The target is a phage replisome organizer N-terminal domain-containing protein from Acetobacterium.

Target sequence: MDNNKDELYLDLRDDFFDDETIIAIESLPDGFLYLNILIQMYLISLKDEGKIKNNAVTLSYMTEKSIEDVETAIEIFIDYGIIKIMGDGVIDMIPDDGKLKELVWLKRKDTIG

Starting minibinder sequence: MSKKEKKKKRKKKIKELEKLLEEFFEFRGEFSSRVGDGSPSFEQAKKTNLKYIRRIIKLIRELQ

Backbone model:
Amino acid sequence: MDNNKDELYLDLRDDFFDDETIIAIESLPDGFLYLNILIQMYLISLKDEGKIKNNAVTLSYMTEKSIEDVETAIEIFIDYGIIKIMGDGVIDMIPDDGKLKELVWLKRKDTIG
Amino acid sequence: MSKKEKKKKRKKKIKELEKLLEEFFEFRGEFSSRVGDGSPSFEQAKKTNLKYIRRIIKLIRELQ
């Protein structure tokens, strides 16, 4: 019996924080704030196979960061090629051509049997 | 576990993740500035960096 999508988990390669793009964000003013938001957004996206509605108010509530910081983080992630906005106002956290596609992925938890 | 208890436990783990990220980035900043003044050996700094990364990844997995 196949498990459903709620059993996805986030996996990071063990050199994720050595990546040039991640280091560049780390070097920004408040860089660790933006990386915190990025990781939380990855976790939030687990329920929808790597997708999140582009709603800064909701994301602000879920991450406990200001709406302004969330909006800035999203702009940074788009500019750096980490995420993409889809045509229906949905954020793709794991785009096929994303800068981090080789470092971050959502994996299905093992099926038993 | 109630929905309220699950939310509180997750919120606590997210705060732990935030603190761990701050410690990690502080370590990376201190490591970078120490290279020029002969601070901890390269091998020890490498091990410490990997320890932080593994702790961060483990905590992320626990949040799932």

All structures and binding outcomes here are computed predictions, with no affinity measurements behind them.

What does Lys11Thr/Phe25Leu/Arg28Leu do to the starting binder, the first baseline? Binder Lys11 forms a salt bridge with target Glu64, and Phe25 rests against target Phe17, Glu26, Phe32 and Leu35. Binder Arg28 pairs with target Asp18 and Glu26 and hydrogen-bonds to the Phe17 backbone. Predicted affinity falls, and the candidate has no reliable docking position. Lost charges or lost aromatic bulk could be responsible.

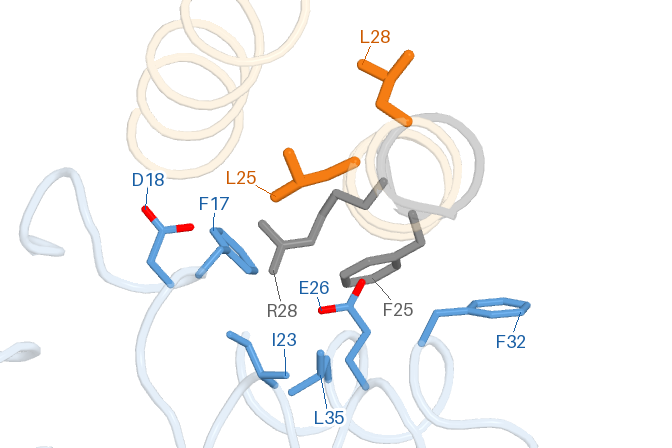
Phe25Leu and Arg28Leu overlaid on the earlier pose near target Phe17, Asp18, Glu26 and Phe32, with old side chains gray, new ones orange and target residues blue. In every panel, a dashed line is a polar contact in that particular model; the discussion ignores those that don't recur across predictions.

How does Lys7Glu fare? Lys7, in the binder's first helix, hydrogen-bonds to target Tyr61. The modelled interaction is essentially unchanged, and the baseline stays. Glutamate makes no lasting contact, so that bond seems dispensable.

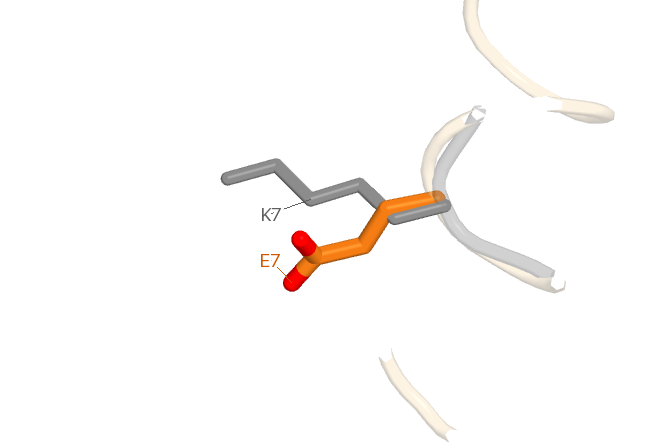
Lys7Glu, with the old binder overlaid on the new pose and no target residue near enough to draw.

What follows from Phe24Asp/Arg28Glu? Binder Phe24 leans on target Phe17, while Arg28 holds target Asp18 and Glu26. The pair is predicted to diminish binding and is dropped. No convincing complex emerges, plausibly because acids suit neither an aromatic ring nor an already acidic patch.

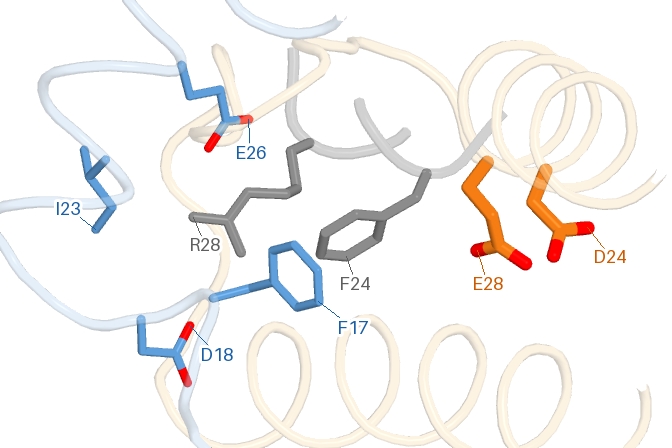
Phe24Asp and Arg28Glu overlaid on the earlier pose near target Phe17, Asp18 and Glu26.

What about Arg28Ile alone? The binder's arginine engages target Asp18, Glu26 and the Phe17 backbone. The modelled interaction gets weaker, so the arginine stays. The candidate's placement is uncertain, and the likely reason is that isoleucine offers neither positive charge nor a side-chain hydrogen-bond donor.

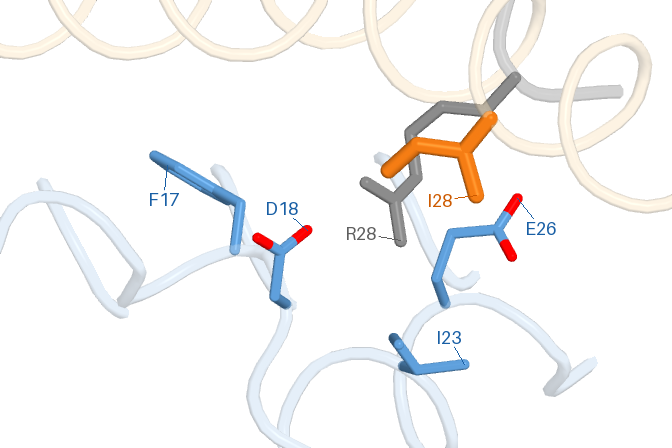
Arg28Ile beside target Phe17, Asp18, Ile23 and Glu26.

Does Ser32Arg make a difference? Binder Ser32 has no regular partner on the target. Predicted affinity holds level, and the replacement is not kept. The arginine only grazes target Ile23, Glu26 and Ser27, while binder Leu21 picks up target Phe32. Merely bringing a charge near the acidic patch appears insufficient.

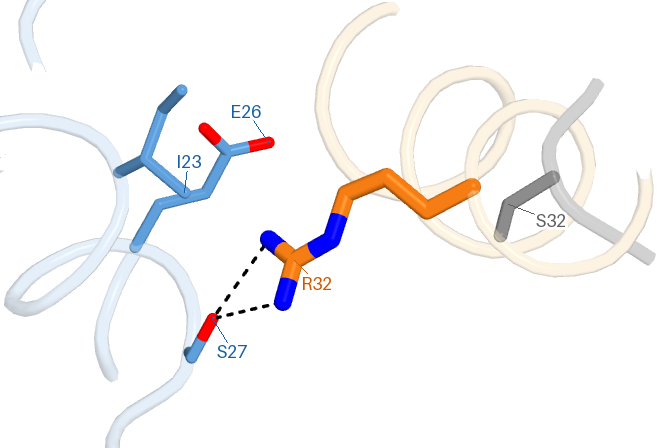
Ser32Arg near target Ile23, Glu26 and Ser27.

How does Arg28Trp compare? It exchanges the binder's partner for target Asp18 and Glu26 for a large aromatic residue. Predicted affinity falls, and the baseline is unchanged. The binder finds no dependable pose. Tryptophan has bulk and can donate a hydrogen bond, which suggests that arginine's charge or flexible reach is what is missing.

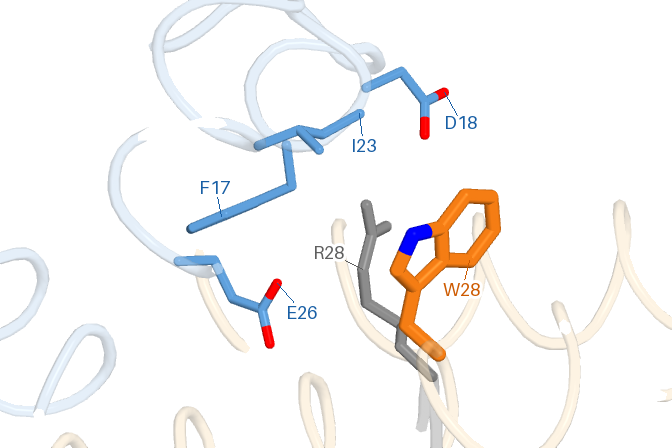
Arg28Trp beside target Phe17, Asp18, Ile23 and Glu26.

What comes of Arg10Tyr/Leu63Ile? Binder Arg10 brushes target Leu43, and Leu63, near the binder's end, sits against the same residue. The modelled interaction gets much stronger, making this the new baseline. Tyr10 lightly touches target Gln40 and Leu43, Ile63 keeps the Leu43 contact, and binder Asn49 gains a hydrogen bond to target Asp18. Less charge and a better fit around Leu43 may help, but these modest changes hardly explain so large a gain, and neither replacement is tested alone.

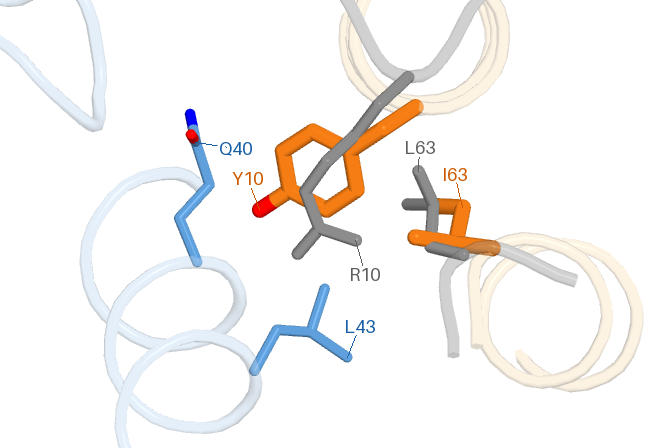
Arg10Tyr and Leu63Ile near target Gln40 and Leu43.

What is the effect of Glu18Ser/Ile53Val? Binder Glu18 forms a salt bridge with target Lys65, and Ile53, in the second helix, touches target Phe17. Predicted affinity stays about the same, and the pair is not adopted. Ser18 hydrogen-bonds to target Asn36, and Val53 still meets Phe17. Binder Ile60 gains target Leu12, while Asn49 and Ile57 release target Asp18 and Asp14, respectively. Gains and losses may cancel.

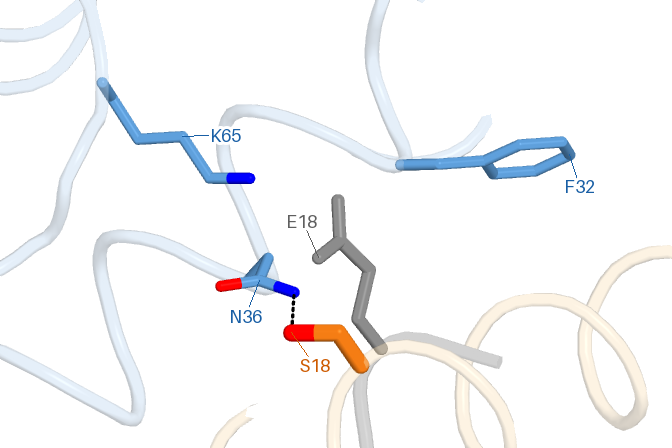
Glu18Ser near target Phe32, Asn36 and Lys65.

Where does Glu18Val/Gln64Leu lead? Binder Glu18 pairs with target Lys65. The binder's terminal Gln64 lies against target Tyr9, Leu10, Leu43 and Leu46 and hydrogen-bonds to the Leu10 backbone. This candidate is predicted to diminish binding and is set aside. Val18 touches target Asn36, and Leu64 contacts target Lys109 instead of the glutamine's partners. Neither side chain can make polar bonds, a possible cause that cannot be assigned to either position.

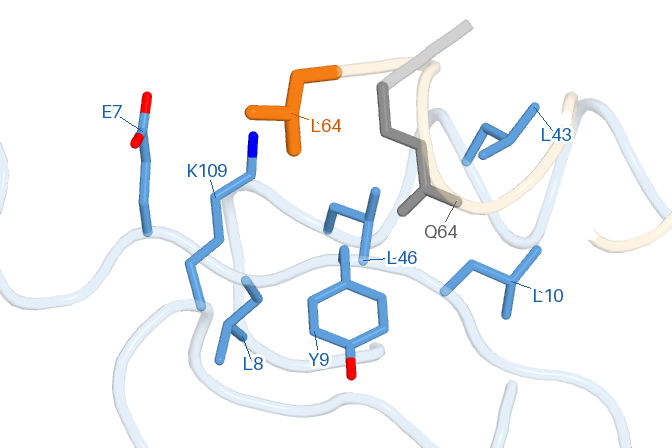
Gln64Leu among target Tyr9, Leu10, Leu43, Leu46 and Lys109.

How does the binder respond to Glu22Ala/Ile57Val? Its Glu22 lies against target Phe32, and its Ile57 against target Leu12 and Asp14. The modelled interaction gets weaker, and both original residues stay. Ala22 still reaches Phe32, but Val57 only skims target Asp11 and Leu12. Looser packing at position 57 is a plausible, unisolated cause.

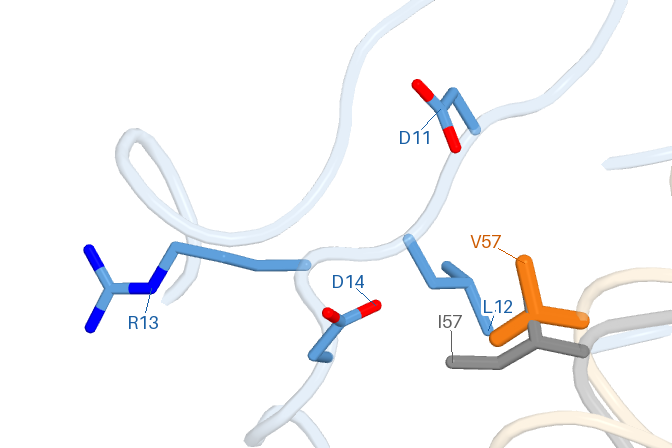
Ile57Val beside target Asp11, Leu12, Arg13 and Asp14.

What happens with Ile14Met? Binder Ile14 rests on target Gln40. Predicted affinity falls, so isoleucine remains. Methionine reaches both Gln40 and target Leu43, while binder Asn49 loses its bond to target Asp18. The contacts give no clear explanation, though a flexible chain may fit less well than a compact, branched one.

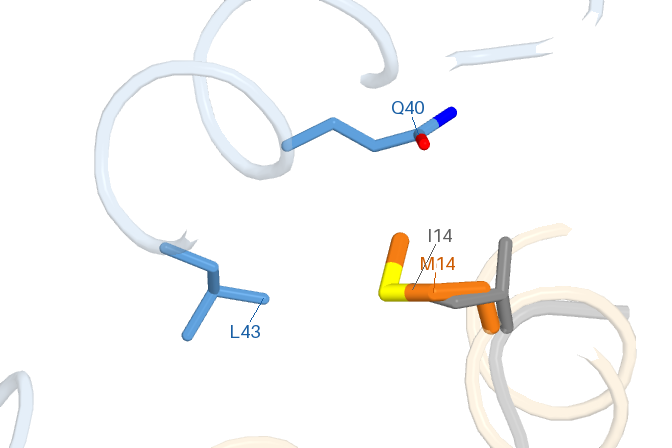
Ile14Met beside target Gln40 and Leu43.

And Glu18Met/Arg28Thr/Ile56Tyr? Binder Glu18 pairs with target Lys65, Arg28 with target Asp18 and Glu26, and Ile56 touches target Phe17. The combination is predicted to diminish binding sharply and is discarded. No trustworthy binding arrangement appears. Losing Arg28 probably contributes, given the single replacements there, but the other changes may add to the cost.

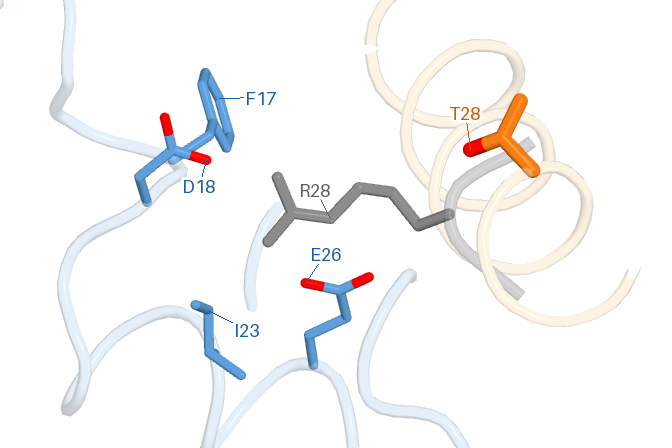
Arg28Thr overlaid on the earlier pose near target Phe17, Asp18 and Glu26.

Does Thr48Ile matter? Thr48, in the binder's second helix, makes no consistent target contact. The modelled interaction is much as before, and so the baseline stands. Isoleucine also stays clear of the target, presumably leaving its added hydrophobic surface unused.

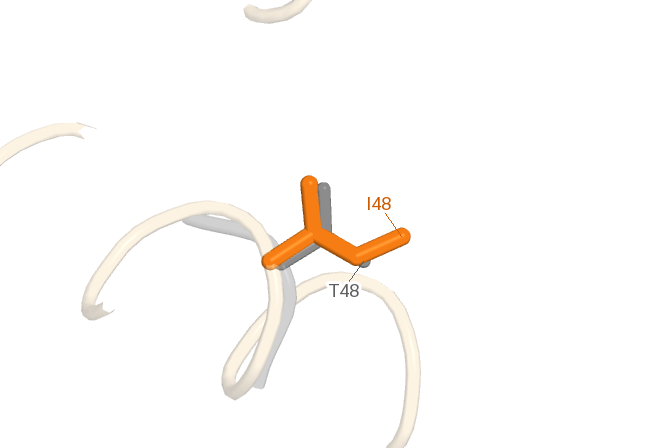
Thr48Ile, with no target residue near enough to draw.

What does Ile53Val do by itself? Binder Ile53 sits against target Phe17. Predicted affinity rises, and this candidate becomes the baseline. Valine keeps that contact, while binder Ile60 gains target Leu12 and Arg61 gains target Tyr9. The smaller side chain may let the second helix settle better. Binder Leu21 leaves target Asn36, and Asn49 and Gln64 lose their hydrogen bonds to the target, so those bonds look nonessential. The earlier neutral result with Glu18Ser now suggests that serine offset valine's benefit.

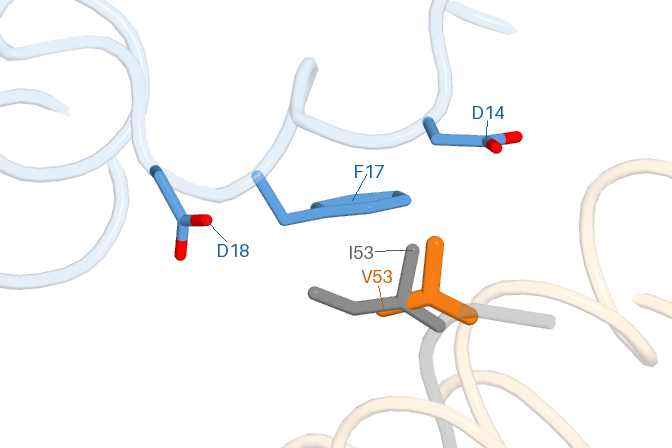
Ile53Val near target Asp14, Phe17 and Asp18.

What results from Lys15Arg/Glu22Asp/Glu43Lys? Binder Lys15 brushes target Glu64, Glu22 lies against target Phe32, and Glu43 has no steady partner. The trio is predicted to boost binding and is carried forward as the baseline. Arg15 still only grazes Glu64, Asp22 and Lys43 make no lasting contact, and binder Leu21 loses Phe32. These contacts do not explain the gain. A more positive binder might suit this acidic target, but no replacement can be credited individually.

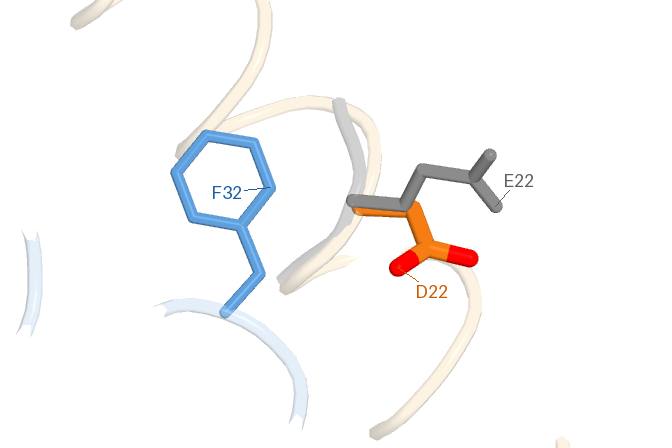
Glu22Asp near target Phe32.

How does Glu18Ser/Glu26Gly/Gly29Phe turn out? In this baseline, binder Glu18 hydrogen-bonds to target Asn36 and Gln40 and pairs with target Lys65. Binder Glu26 skims target Phe32, and Gly29 has no regular contact. The modelled interaction gets far weaker, and the candidate is dropped. Ser18 bonds only to Asn36, while Gly26 and Phe29 scarcely meet Phe32. Binder Lys11, Arg15 and Leu21 gain contacts, but Ile63 loses target Leu43. The reduced polar network and a helix-loosening glycine are both possible causes.

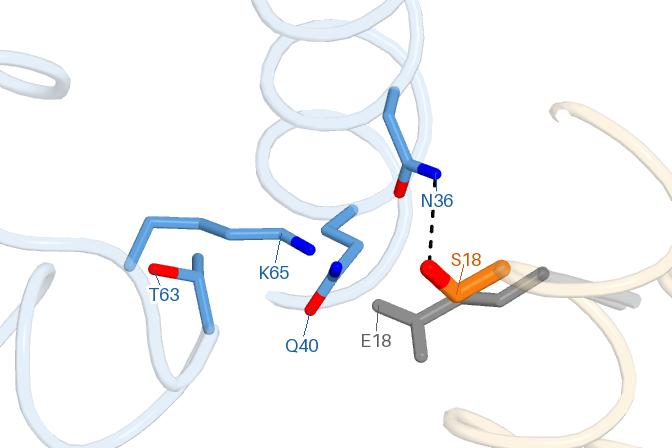
Glu18Ser near target Asn36, Gln40, Thr63 and Lys65.

What does Arg28Leu do on its own? Binder Arg28 here forms a salt bridge with target Glu26 and a hydrogen bond to the Phe17 backbone. Predicted affinity falls steeply, and the arginine is retained. The complex has no credible pose. Leucine can make neither interaction, which supports reading Arg28 as a polar anchor.

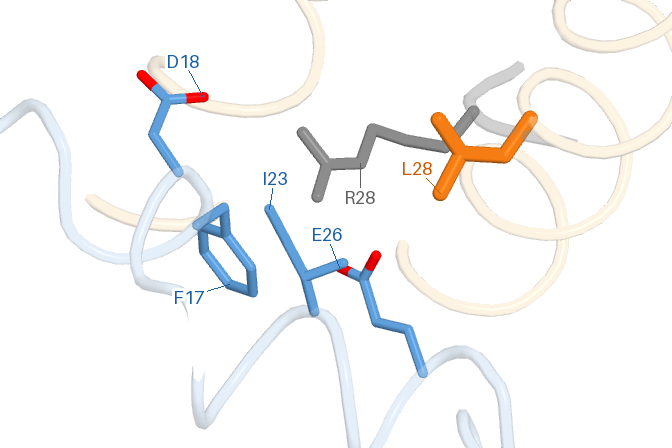
Arg28Leu beside target Phe17, Asp18, Ile23 and Glu26.

The best design overall carries Arg10Tyr/Lys15Arg/Glu22Asp/Glu43Lys/Ile53Val/Leu63Ile. It has a confidently modelled interface and much higher predicted affinity than the starting binder.

Final sequence: MSKKEKKKKYKKKIRELEKLLDEFFEFRGEFSSRVGDGSPSFKQAKKTNLKYVRRIIKLIREIQ

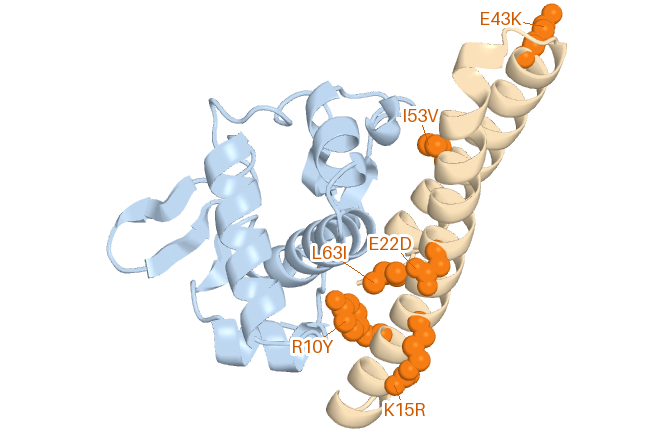
The final complex, with the target pale blue, the binder pale orange and side chains that differ from the start as orange spheres.

The predictions favor a hydrophobic binder face bordered by well-placed charges. Binder Phe24, Phe25, Val53 and Ile56 gather around target Phe17, with valine preferred to isoleucine at position 53. Binder Leu21, Ile57 and Ile60 together cover target Leu10, Leu12 and Ile39, and Ile14 rests on target Gln40. Tyr10 and Ile63, introduced beside target Leu43, are favored as a pair.

The clearest requirement is arginine at binder position 28, reaching target Glu26 and the Phe17 backbone. Every candidate lacking it has weaker predicted binding, although no other positive residue is tried there. Glutamate appears to suit binder position 18, where it links target Asn36, Gln40 and Lys65. Binder Lys11 and Arg61 supply positive partners for target Glu64 and Asp11, while positions 7, 32 and 48 tolerate the replacements tried.

The predictions argue against neutral or acidic residues at binder position 28 and methionine at 14. Less firmly, because the evidence comes from combined replacements, they discourage shrinking Phe25 or Ile57, putting an acid at 24 or glycine at 26, and making 18 or 64 hydrophobic.